# A minibinder for the Wee1-like protein kinase 2-C kinase domain

The binder covers a helical surface, neighbouring strands and several loops on the kinase domain of Xenopus laevis Wee1-like protein kinase 2-C.

Target sequence: FLEIEKIGAGEFGSVFKCVKRLDGCFYVIKRSKKPLAGSTDEQLALREVYAHAVLGHHPHVVRYYSAWAEDDHMIIQNEYCNGGSLQDLIMENNKKGQFVPEQELKEILLQVSMGLKYIHGSGLVHMDIKPSNIFICRKQTEVGEDESDGEDDVSSASVLYKIGDLGHVTSILNPQVEEGDSRFLANEILQEDYRQLPKADIFALGLTIALAAGAAPLPCNEDGWHHIRKGNLPHIPQPLTPAFLALLKLLVHPDPATRPPAASLAKNSVLRRCV

Starting binder, 63 residues: MEKKTLDFELDIEDIRPGEILDKAMDFYLKNRKFWDKIAKFHVEVKDGKFRIRRIVELKEEER

Here is the predicted structure of the unmutated complex.
């Protein structure tokens, strides 16, 4: 591989945009922060590799190609998503004083819900849904002409939203929960109630959409944190339709049983375009 | 340096991905003492099988 640029850093380590010399294609290369050792960090990295491998290919999950060891570090080769993360989009829009429009918010929620339906249907839960783990792939059509205007299928859309960073993934039936970002944590997970883990991903998704809609940064702890977990959706500074706003409030409902499952969201009429 | 191959293979037909993940993590935990210095590993799903191959460089005192 030829490194083009460092594009990030995180819990795993450094993230690079690379070109594979044999095929000339772009890939993401993730390199662990520290040497492999029978450590907790190694367990998280291996969990990411294994989760990717067992899930296989889905349009709304970042594709895994390979993983290996190099200089006592773990290396993961993933799909390159040319639009960066949803967090990058949020930060860029904040600089411009712009909001993600409601129709695009619905598209994000719909597509990520399709990815979660696949993950949850596979017997797994993500446990770290947030804007920085939602990646954007923009189709590079030289045609830009008329074909995308058909709108017959979300999977044929010109923009794909994909779930990545599977390092916190765990099984539904035998969960080994390593808590993700506390700003997105559902209260039942703090209470170590793991009976409805898929609904924790739904809660985090609701907060993710609120942030994409323009909500202020989420509180890490204290009164602000608890206020949200009482069912109070963060303030959204743009007008949204009542139906969409009501749906977002359901996603962050304090009772996980009340939150819609991903399969229900994937077919929800509020999110689908009307004929 | 001595190299040791640690292999794991599972037929994945009729097994949910969550169960495959659990079994893969169990394999890691059972062999944890050999992970101190991993030279190479490979993980693949191919032809209905989930495979992990790990090559570990061992020093004599670490066997």
């Amino acid at each position: 591989f030829l490194e083009i640029e460092k594009i990030g850093a995180g819990e795993f380590g450094s993230v690079f945009k690379c070109v594979k010399r044999l095929d000339g294609c772009f890939y993401v290369i993730k390199r662990s922060k520290k040497p492999l050792a029978g450590s907790t960090d190694e367990q998280l990295a291996l969990r990411e590799v294994y989760a990717h491998a067992v899930l296989g290919h889905h349009p709304h999950v970042v594709r895994y190609y390979s993983a290996w060891a190099e200089d006592d570090h773990m290396i993961i080769q993933n799909e390159y998503c040319n639009g960066g993360s949803l967090q990058d989009l949020i930060m860029e829009n904040n600089k411009k004083g712009q909001f993600v429009p409601e129709q695009e918010l619905k598209e994000i929620l719909l597509q990520v819900s399709m990815g979660l339906k696949y993950i949850h249907g596979s017997g797994l839960v993500h446990m770290d849904i947030k804007p920085s783990n939602i990646f954007i792939c923009r189709k590079q059509t030289e045609v830009g002409e008329d074909e995308s205007d058909g709108e017959d299928d979300v999977s044929s859309a010109s923009v794909l939203y994909k779930i990545g960073d599977l390092g916190h993934v765990t099984s539904i039936l035998n969960p080994q929960v390593e808590e993700g970002d506390s700003r997105f944590l559902a209260n039942e997970i703090l209470q170590e109630d793991y009976r409805q883990l898929p609904k924790a991903d739904i809660f985090a998704l609701g907060l993710t959409i609120a942030l994409a809609a323009g909500a202020a940064p989420l509180p890490c702890n204290e009164d602000g944190w608890h206020h949200i977990r009482k069912g109070n959706l963060p303030h959204i500074p743009q007008p949204l339709t009542p139906a969409f706003l009501a749906l977002l409030k359901l996603l962050v409902h304090p009772d996980p049983a009340t939150r819609p499952p991903a399969a229900s969201l994937a077919k929800n009429s509020v999110l689908r375009r009307c004929v | 340096m001595e190299k040791k191959t640690l292999d794991f293979e599972l037929d994945i037909e009729d097994i949910r991905p969550g169960e495959i993940l659990d079994k893969a993590m169990d394999f890691y935990l059972k062999n944890r003492k050999f992970w101190d210095k991993i030279a190479k590993f490979h993980v693949e799903v191919k032809d209905g099988k989930f495979r992990i191959r790990r090559i570990v460089e061992l020093k004599e005192e670490e066997r």

Every structure and binding outcome here comes from computation, not measurement. Each round makes swaps in the template, the best design so far. Swapped residues belong to the binder, and the partners they touch belong to the target.

## The binder's helix and strands

Problem 1: Tyr28 hydrogen-bonds to Glu42, Arg32 bonds to Gly38's backbone, and Phe41 covers Ala67, Trp68, Ala69 and Met74. What happens with alanine in place of Tyr28, methionine in place of Arg32 and leucine in place of Phe41?

Solution: Predicted affinity decreases, so the template stays. No reliable pose emerges, possibly because the hydrogen-bonding side chains are gone.

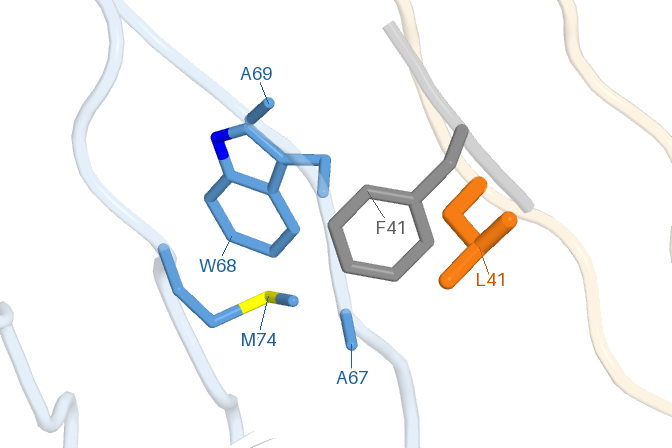
Leucine (orange) in place of Phe41 (gray), with target Ala67, Trp68, Ala69 and Met74 in blue. Here and below, any dashes link polar atoms that lie close in one sampled model; the discussion ignores those that don't recur across predictions.

Problem 2: What about valine in place of Leu21, Ile38 and Phe50? Leu21 touches Tyr50, Leu124 and Thr170, Ile38 grazes Glu42, and Phe50 meets target Tyr50 and Val54.

Solution: The round is predicted to be harmful and is dropped. The binder's placement is uncertain; valine may be too short.

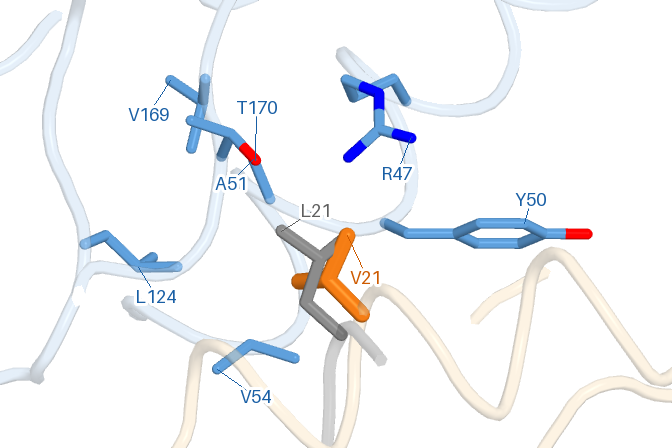
Valine in place of Leu21, near target Tyr50 and Leu124.

Problem 3: Ala24 and Phe50 touch target Tyr50, while Lys40 skims Ala69. What follows from glutamate in place of Ala24, leucine in place of Lys40 and valine in place of Phe50?

Solution: Predicted affinity decreases and the template stands. Without a dependable pose, a costly buried charge is only a guess.

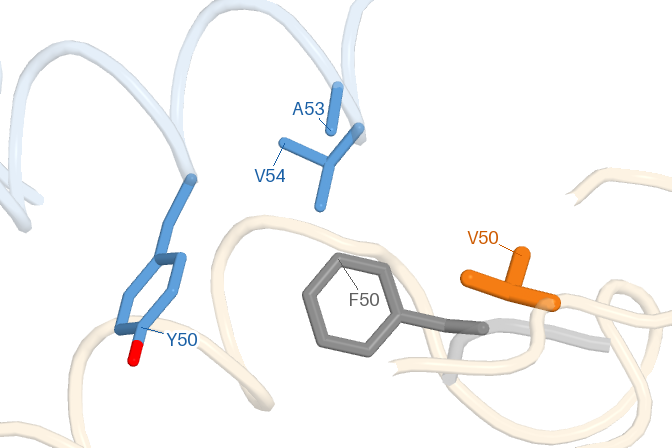
Valine in place of Phe50, overlaid on the template's pose near target Tyr50 and Val54.

Problem 4: Asp36 brushes Ala37 and Gly38, and Phe41 lies against Trp68 and its neighbours. How do asparagine in place of Asp36 and leucine in place of Phe41 fare?

Solution: Predicted affinity increases, and both are kept. Leu41 meets Leu46, Trp68 and Met74. Binder Lys37 and Ile38 engage target Asp72, perhaps outweighing a lost backbone bond to target Tyr64.

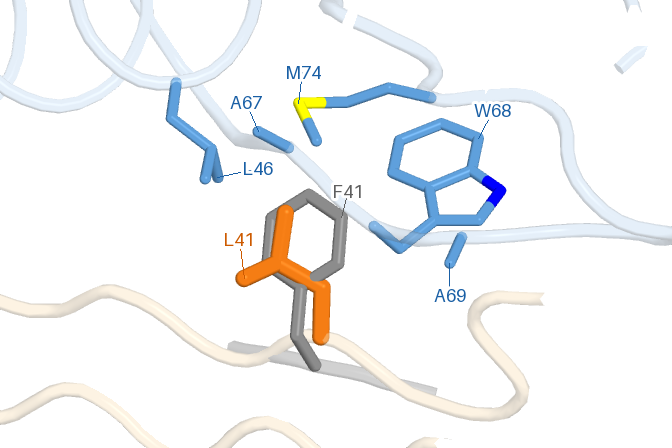
Leucine in place of Phe41, near target Leu46, Trp68 and Met74.

Problem 5: Leu21 rests on Tyr50, Ala39 grazes Ala69, and Leu41 touches Trp68. What comes of phenylalanine in place of Leu21, leucine in place of Ala39 and tyrosine in place of Leu41?

Solution: The swaps are predicted to be harmless but are not adopted. Phe21 adds Arg47, Ala51 and Val169, Tyr41 adds Val49 and Ala67, and Leu39 has no steady partner. The wider packing leaves the tie unexplained.

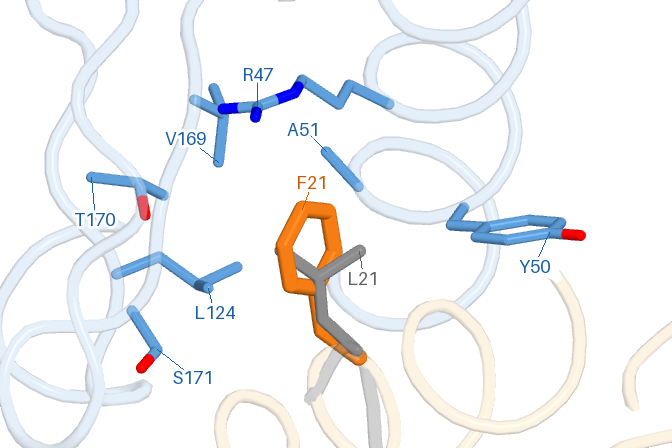
Phenylalanine in place of Leu21, near target Arg47, Tyr50 and Val169.

Problem 6: Asn36 lightly touches Ala37 and Asp72, as Ala39 and Lys40 do Ala69. What about isoleucine in place of Asn36, leucine in place of Ala39 and aspartate in place of Lys40?

Solution: The set is predicted to be helpful and becomes the template. Its own contacts stay faint, but binder Trp35 gains a hydrogen bond to target Glu42, suggesting an indirect effect.

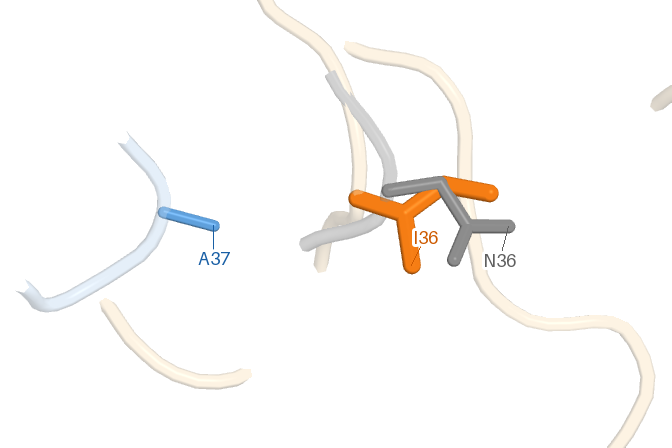
Isoleucine in place of Asn36, near target Ala37.

Problem 7: Leu41 contacts Trp68 and Met74, and Phe50 contacts target Tyr50 and Val54. How do methionine in place of Leu41 and tryptophan in place of Phe50 compare?

Solution: Predicted affinity decreases sharply; neither is kept. Met41 trades Trp68 for Leu46, Trp50 adds Ala53, and binder Trp35 loses its hydrogen bond. The larger ring may shift the binder.

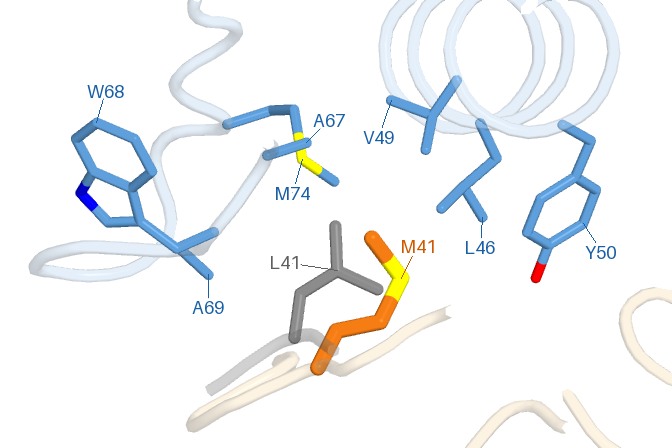
Methionine in place of Leu41, near target Leu46, Trp68 and Met74.

## Along the target's helices and loops

Problem 8: Asp22 hydrogen-bonds to Ser171 and Tyr28 to Glu42, while Leu41 touches Trp68. What follows from glutamine in place of Asp22, asparagine in place of Tyr28 and phenylalanine in place of Leu41?

Solution: They are predicted to be harmful and are discarded. Gln22 meets Asn174, Asn28 meets Leu46 and Tyr50, and Phe41 packs more widely, apparently without repaying the lost hydrogen bonds.

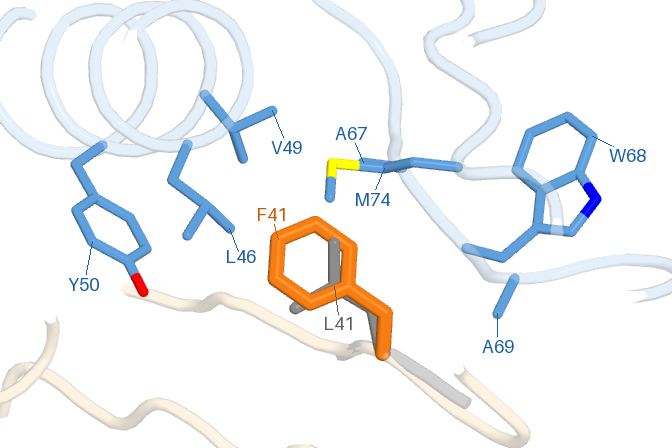
Phenylalanine in place of Leu41, near target Val49, Trp68 and Met74.

Problem 9: Ala24 and Ile52 lean on Tyr50, and Tyr28 on Glu42, Gln43 and Leu46. What about arginine in place of Ala24, alanine in place of Tyr28 and valine in place of Ile52?

Solution: Predicted affinity decreases greatly, leaving the template unchanged. No trustworthy pose results. Arginine may crowd target Tyr50 while the smaller residues leave gaps.

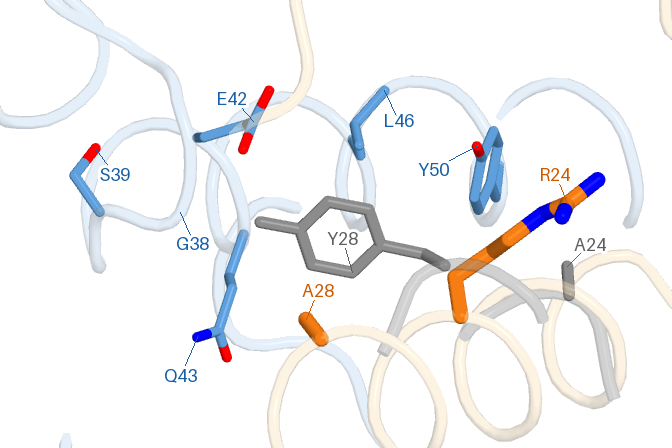
Alanine in place of Tyr28 and arginine in place of Ala24, overlaid on the template's pose near target Glu42 and Tyr50.

Problem 10: Arg16 bonds to Gly121's backbone, Met25 covers Arg47 and Tyr50, and Leu39 skims Ala69. What happens with valine in place of Arg16, glycine in place of Met25 and tyrosine in place of Leu39?

Solution: This round is predicted to be very harmful and is dropped. The pose is unresolved; glycine may both remove packing and loosen the helix.

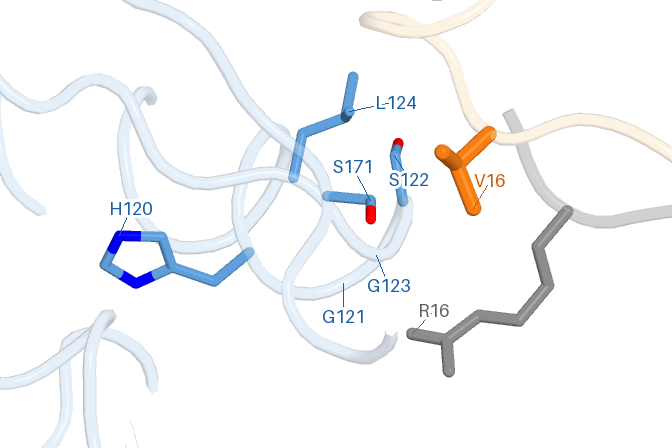
Valine in place of Arg16, overlaid on the template's pose near target Gly121 and Ser122.

Problem 11: Leu21 sits against Tyr50, Leu124, Val169 and Thr170, Lys37 touches Asp72, and Arg54 forms a salt bridge with Glu42. How do phenylalanine in place of Leu21, arginine in place of Lys37 and phenylalanine in place of Arg54 fare?

Solution: Predicted affinity increases, giving a new template. Phe21 adds Arg47 and Ala51, Arg37 forms a salt bridge with Asp72, and Phe54 meets Leu46. Together they seem to outweigh the lost bonds from binder Arg54 and Trp35 to target Glu42.

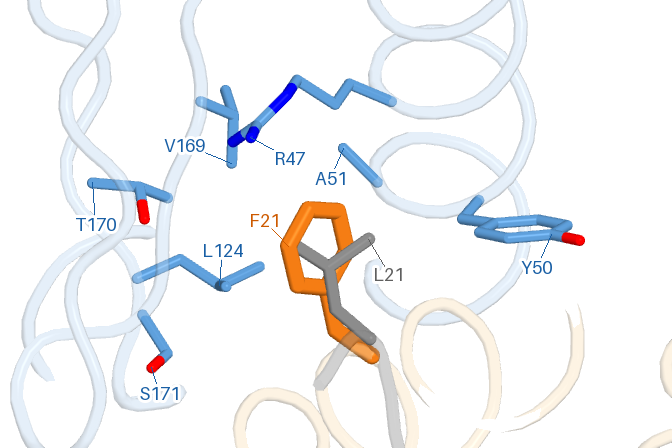
Phenylalanine in place of Leu21, near target Arg47, Ala51 and Leu124.

Problem 12: Arg16 and Asp40 hydrogen-bond to the backbones of Gly121 and Ala69, respectively. What about methionine in place of Arg16 and glutamate in place of Asp40?

Solution: The pair is predicted to be harmless, and the template stays. Met16 rests on Ser122 and Glu40 grazes Ala69, so both bonds appear dispensable.

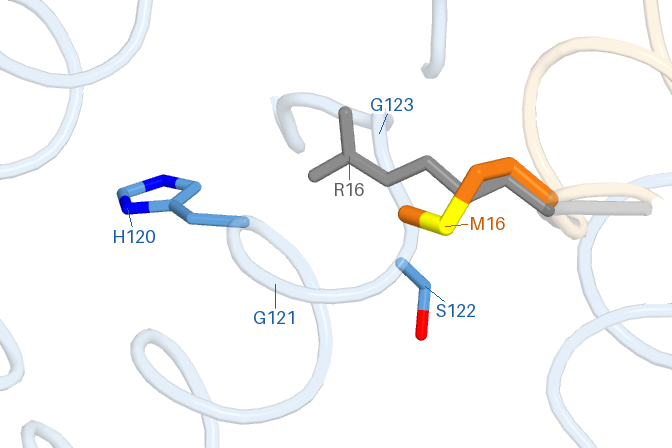
Methionine in place of Arg16, near target Gly121 and Ser122.

Problem 13: Pro17 touches Val54 and Ser122, while Phe21 and Met25 share Arg47 and Tyr50. What comes of arginine in place of Pro17, tyrosine in place of Phe21 and alanine in place of Met25?

Solution: Predicted affinity decreases steeply; nothing carries forward. The binder cannot be placed reliably, perhaps owing to lost nonpolar packing or a buried hydroxyl.

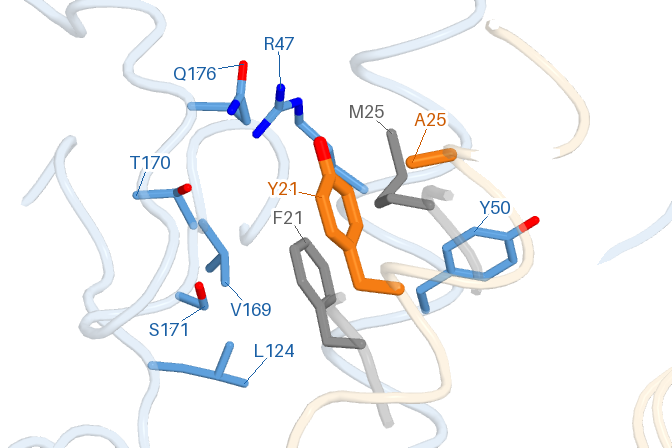
Tyrosine in place of Phe21 and alanine in place of Met25, overlaid on the template's pose near target Arg47 and Tyr50.

## The nonpolar patch and its rim

Problem 14: Arg32 touches Gly38 and forms a salt bridge with Glu42, and Phe54 lies on Leu46. What follows from histidine in place of Arg32 and tyrosine in place of Phe54?

Solution: The pair is predicted to be harmful and is set aside. His32 keeps only Gly38, and Tyr54 hydrogen-bonds to Tyr50. Losing the salt bridge and packing on target Leu46 may be responsible.

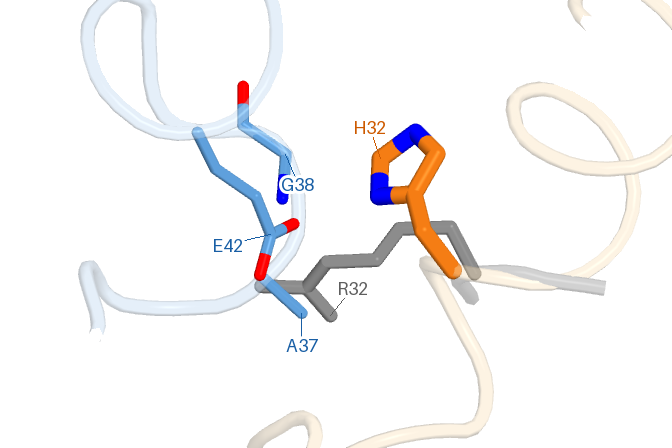
Histidine in place of Arg32, near target Gly38 and Glu42.

Problem 15: Ala24 touches Tyr50, Leu41 touches Leu46 and Met74, and His42 has no steady partner. What happens with glycine in place of Ala24, tyrosine in place of Leu41 and lysine in place of His42?

Solution: Predicted affinity increases, and all three join the template. Gly24's backbone hydrogen-bonds to Tyr50, Tyr41 adds Val49, Ala67, Trp68 and Ala69, and Lys42 brushes Ala67. The combination may fit more closely, though Tyr41 also features in round 5's tie.

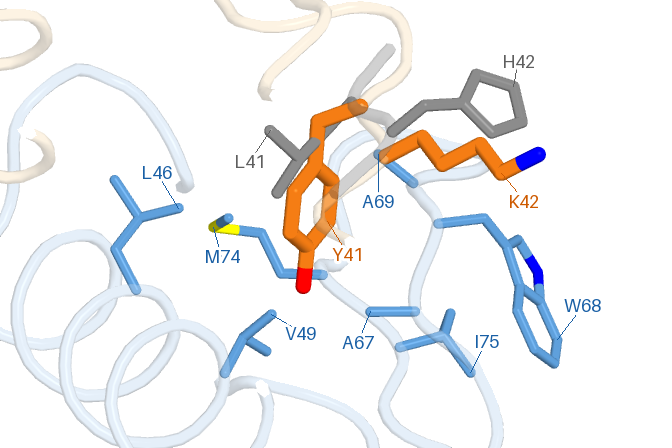
Tyrosine in place of Leu41 and lysine in place of His42, near target Ala67 and Trp68.

Problem 16: Glu13 lacks steady contacts, Arg16 bonds to Gly121, and Ile36 skims Ala37. What about lysine in place of Glu13, leucine in place of Arg16 and asparagine in place of Ile36?

Solution: Predicted affinity is about level, so the template remains. Lys13 and Asn36 have no lasting partners, while Leu16 meets Ser122 and Gly123, possibly offsetting the lost bond.

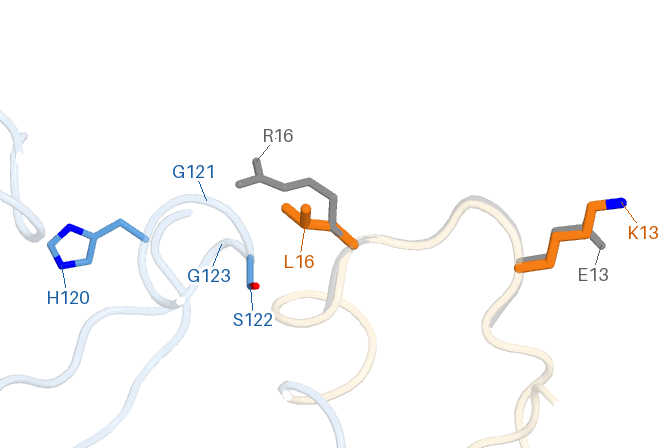
Leucine in place of Arg16 and lysine in place of Glu13, with target Gly121 and Ser122.

Problem 17: Asp7 and Asp14 make no steady target contact, unlike Arg16 with Gly121. How do isoleucine in place of Asp7, glycine in place of Asp14 and leucine in place of Arg16 fare?

Solution: They are predicted to be very harmful and are discarded. Leu16 packs as before and the others remain uninvolved, so contacts do not explain it. Either aspartate might support the binder's fold.

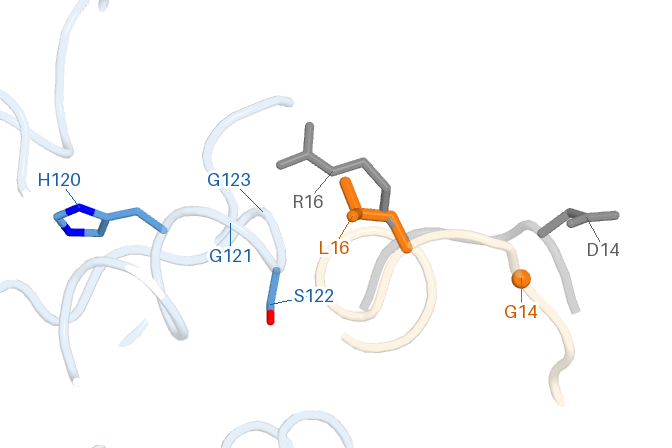
Leucine in place of Arg16 and glycine in place of Asp14, with target Ser122 and Gly123.

Problem 18: Phe21 nestles by Tyr50 and Leu124, Ile38 touches Glu42 and Met74, and Tyr41 covers the Trp68 patch. What follows from glutamine in place of both Phe21 and Ile38, with tryptophan in place of Tyr41?

Solution: Predicted affinity decreases sharply, and the template holds. No credible pose emerges. Glutamine may be too polar, or tryptophan too bulky.

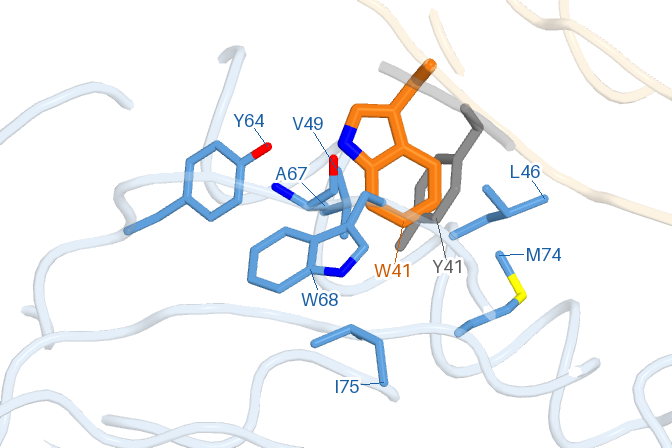
Tryptophan in place of Tyr41, overlaid on the template's pose near target Val49, Trp68 and Met74.

## The whole interface

The best design comes from round 15, with a confidently modelled interface and predicted affinity far above the start.

Final binder: MEKKTLDFELDIEDIRPGEIFDKGMDFYLKNRKFWIRILDYKVEVKDGKFRIRFIVELKEEER

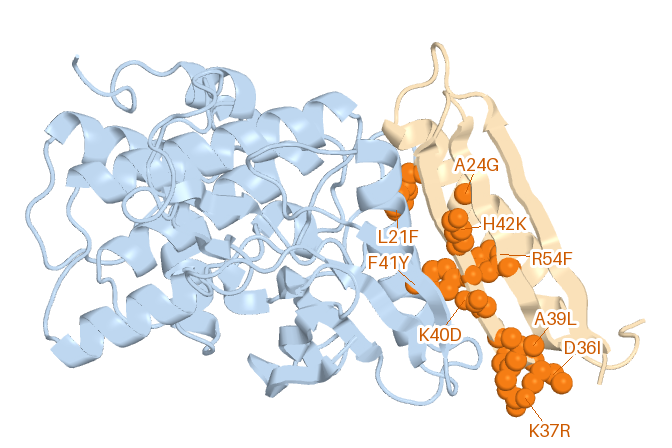
The final complex, with the target pale blue, the binder pale orange and side chains that differ from the start as orange spheres.

The predictions favor nonpolar cover around target Leu46, Tyr50 and Val54. Binder Phe21 and Tyr41 pack most broadly, supported by Pro17, Met25, Ile38, Phe50, Ile52 and Phe54, while a tiny residue at position 24 leaves room for target Tyr50. Favored polar links join binder Tyr28 to target Glu42, Asp22 to target Ser171, and Arg37 to target Asp72. Binder position 16 can accept methionine or leucine.

Because the swaps come in groups, individual blame is tentative. Still, the predictions disfavor small or polar residues at binder position 21, large charged ones at 24, shrinking Met25 or Tyr28, resizing Phe50, tryptophan at 41, and removing Asp7 and Asp14 together.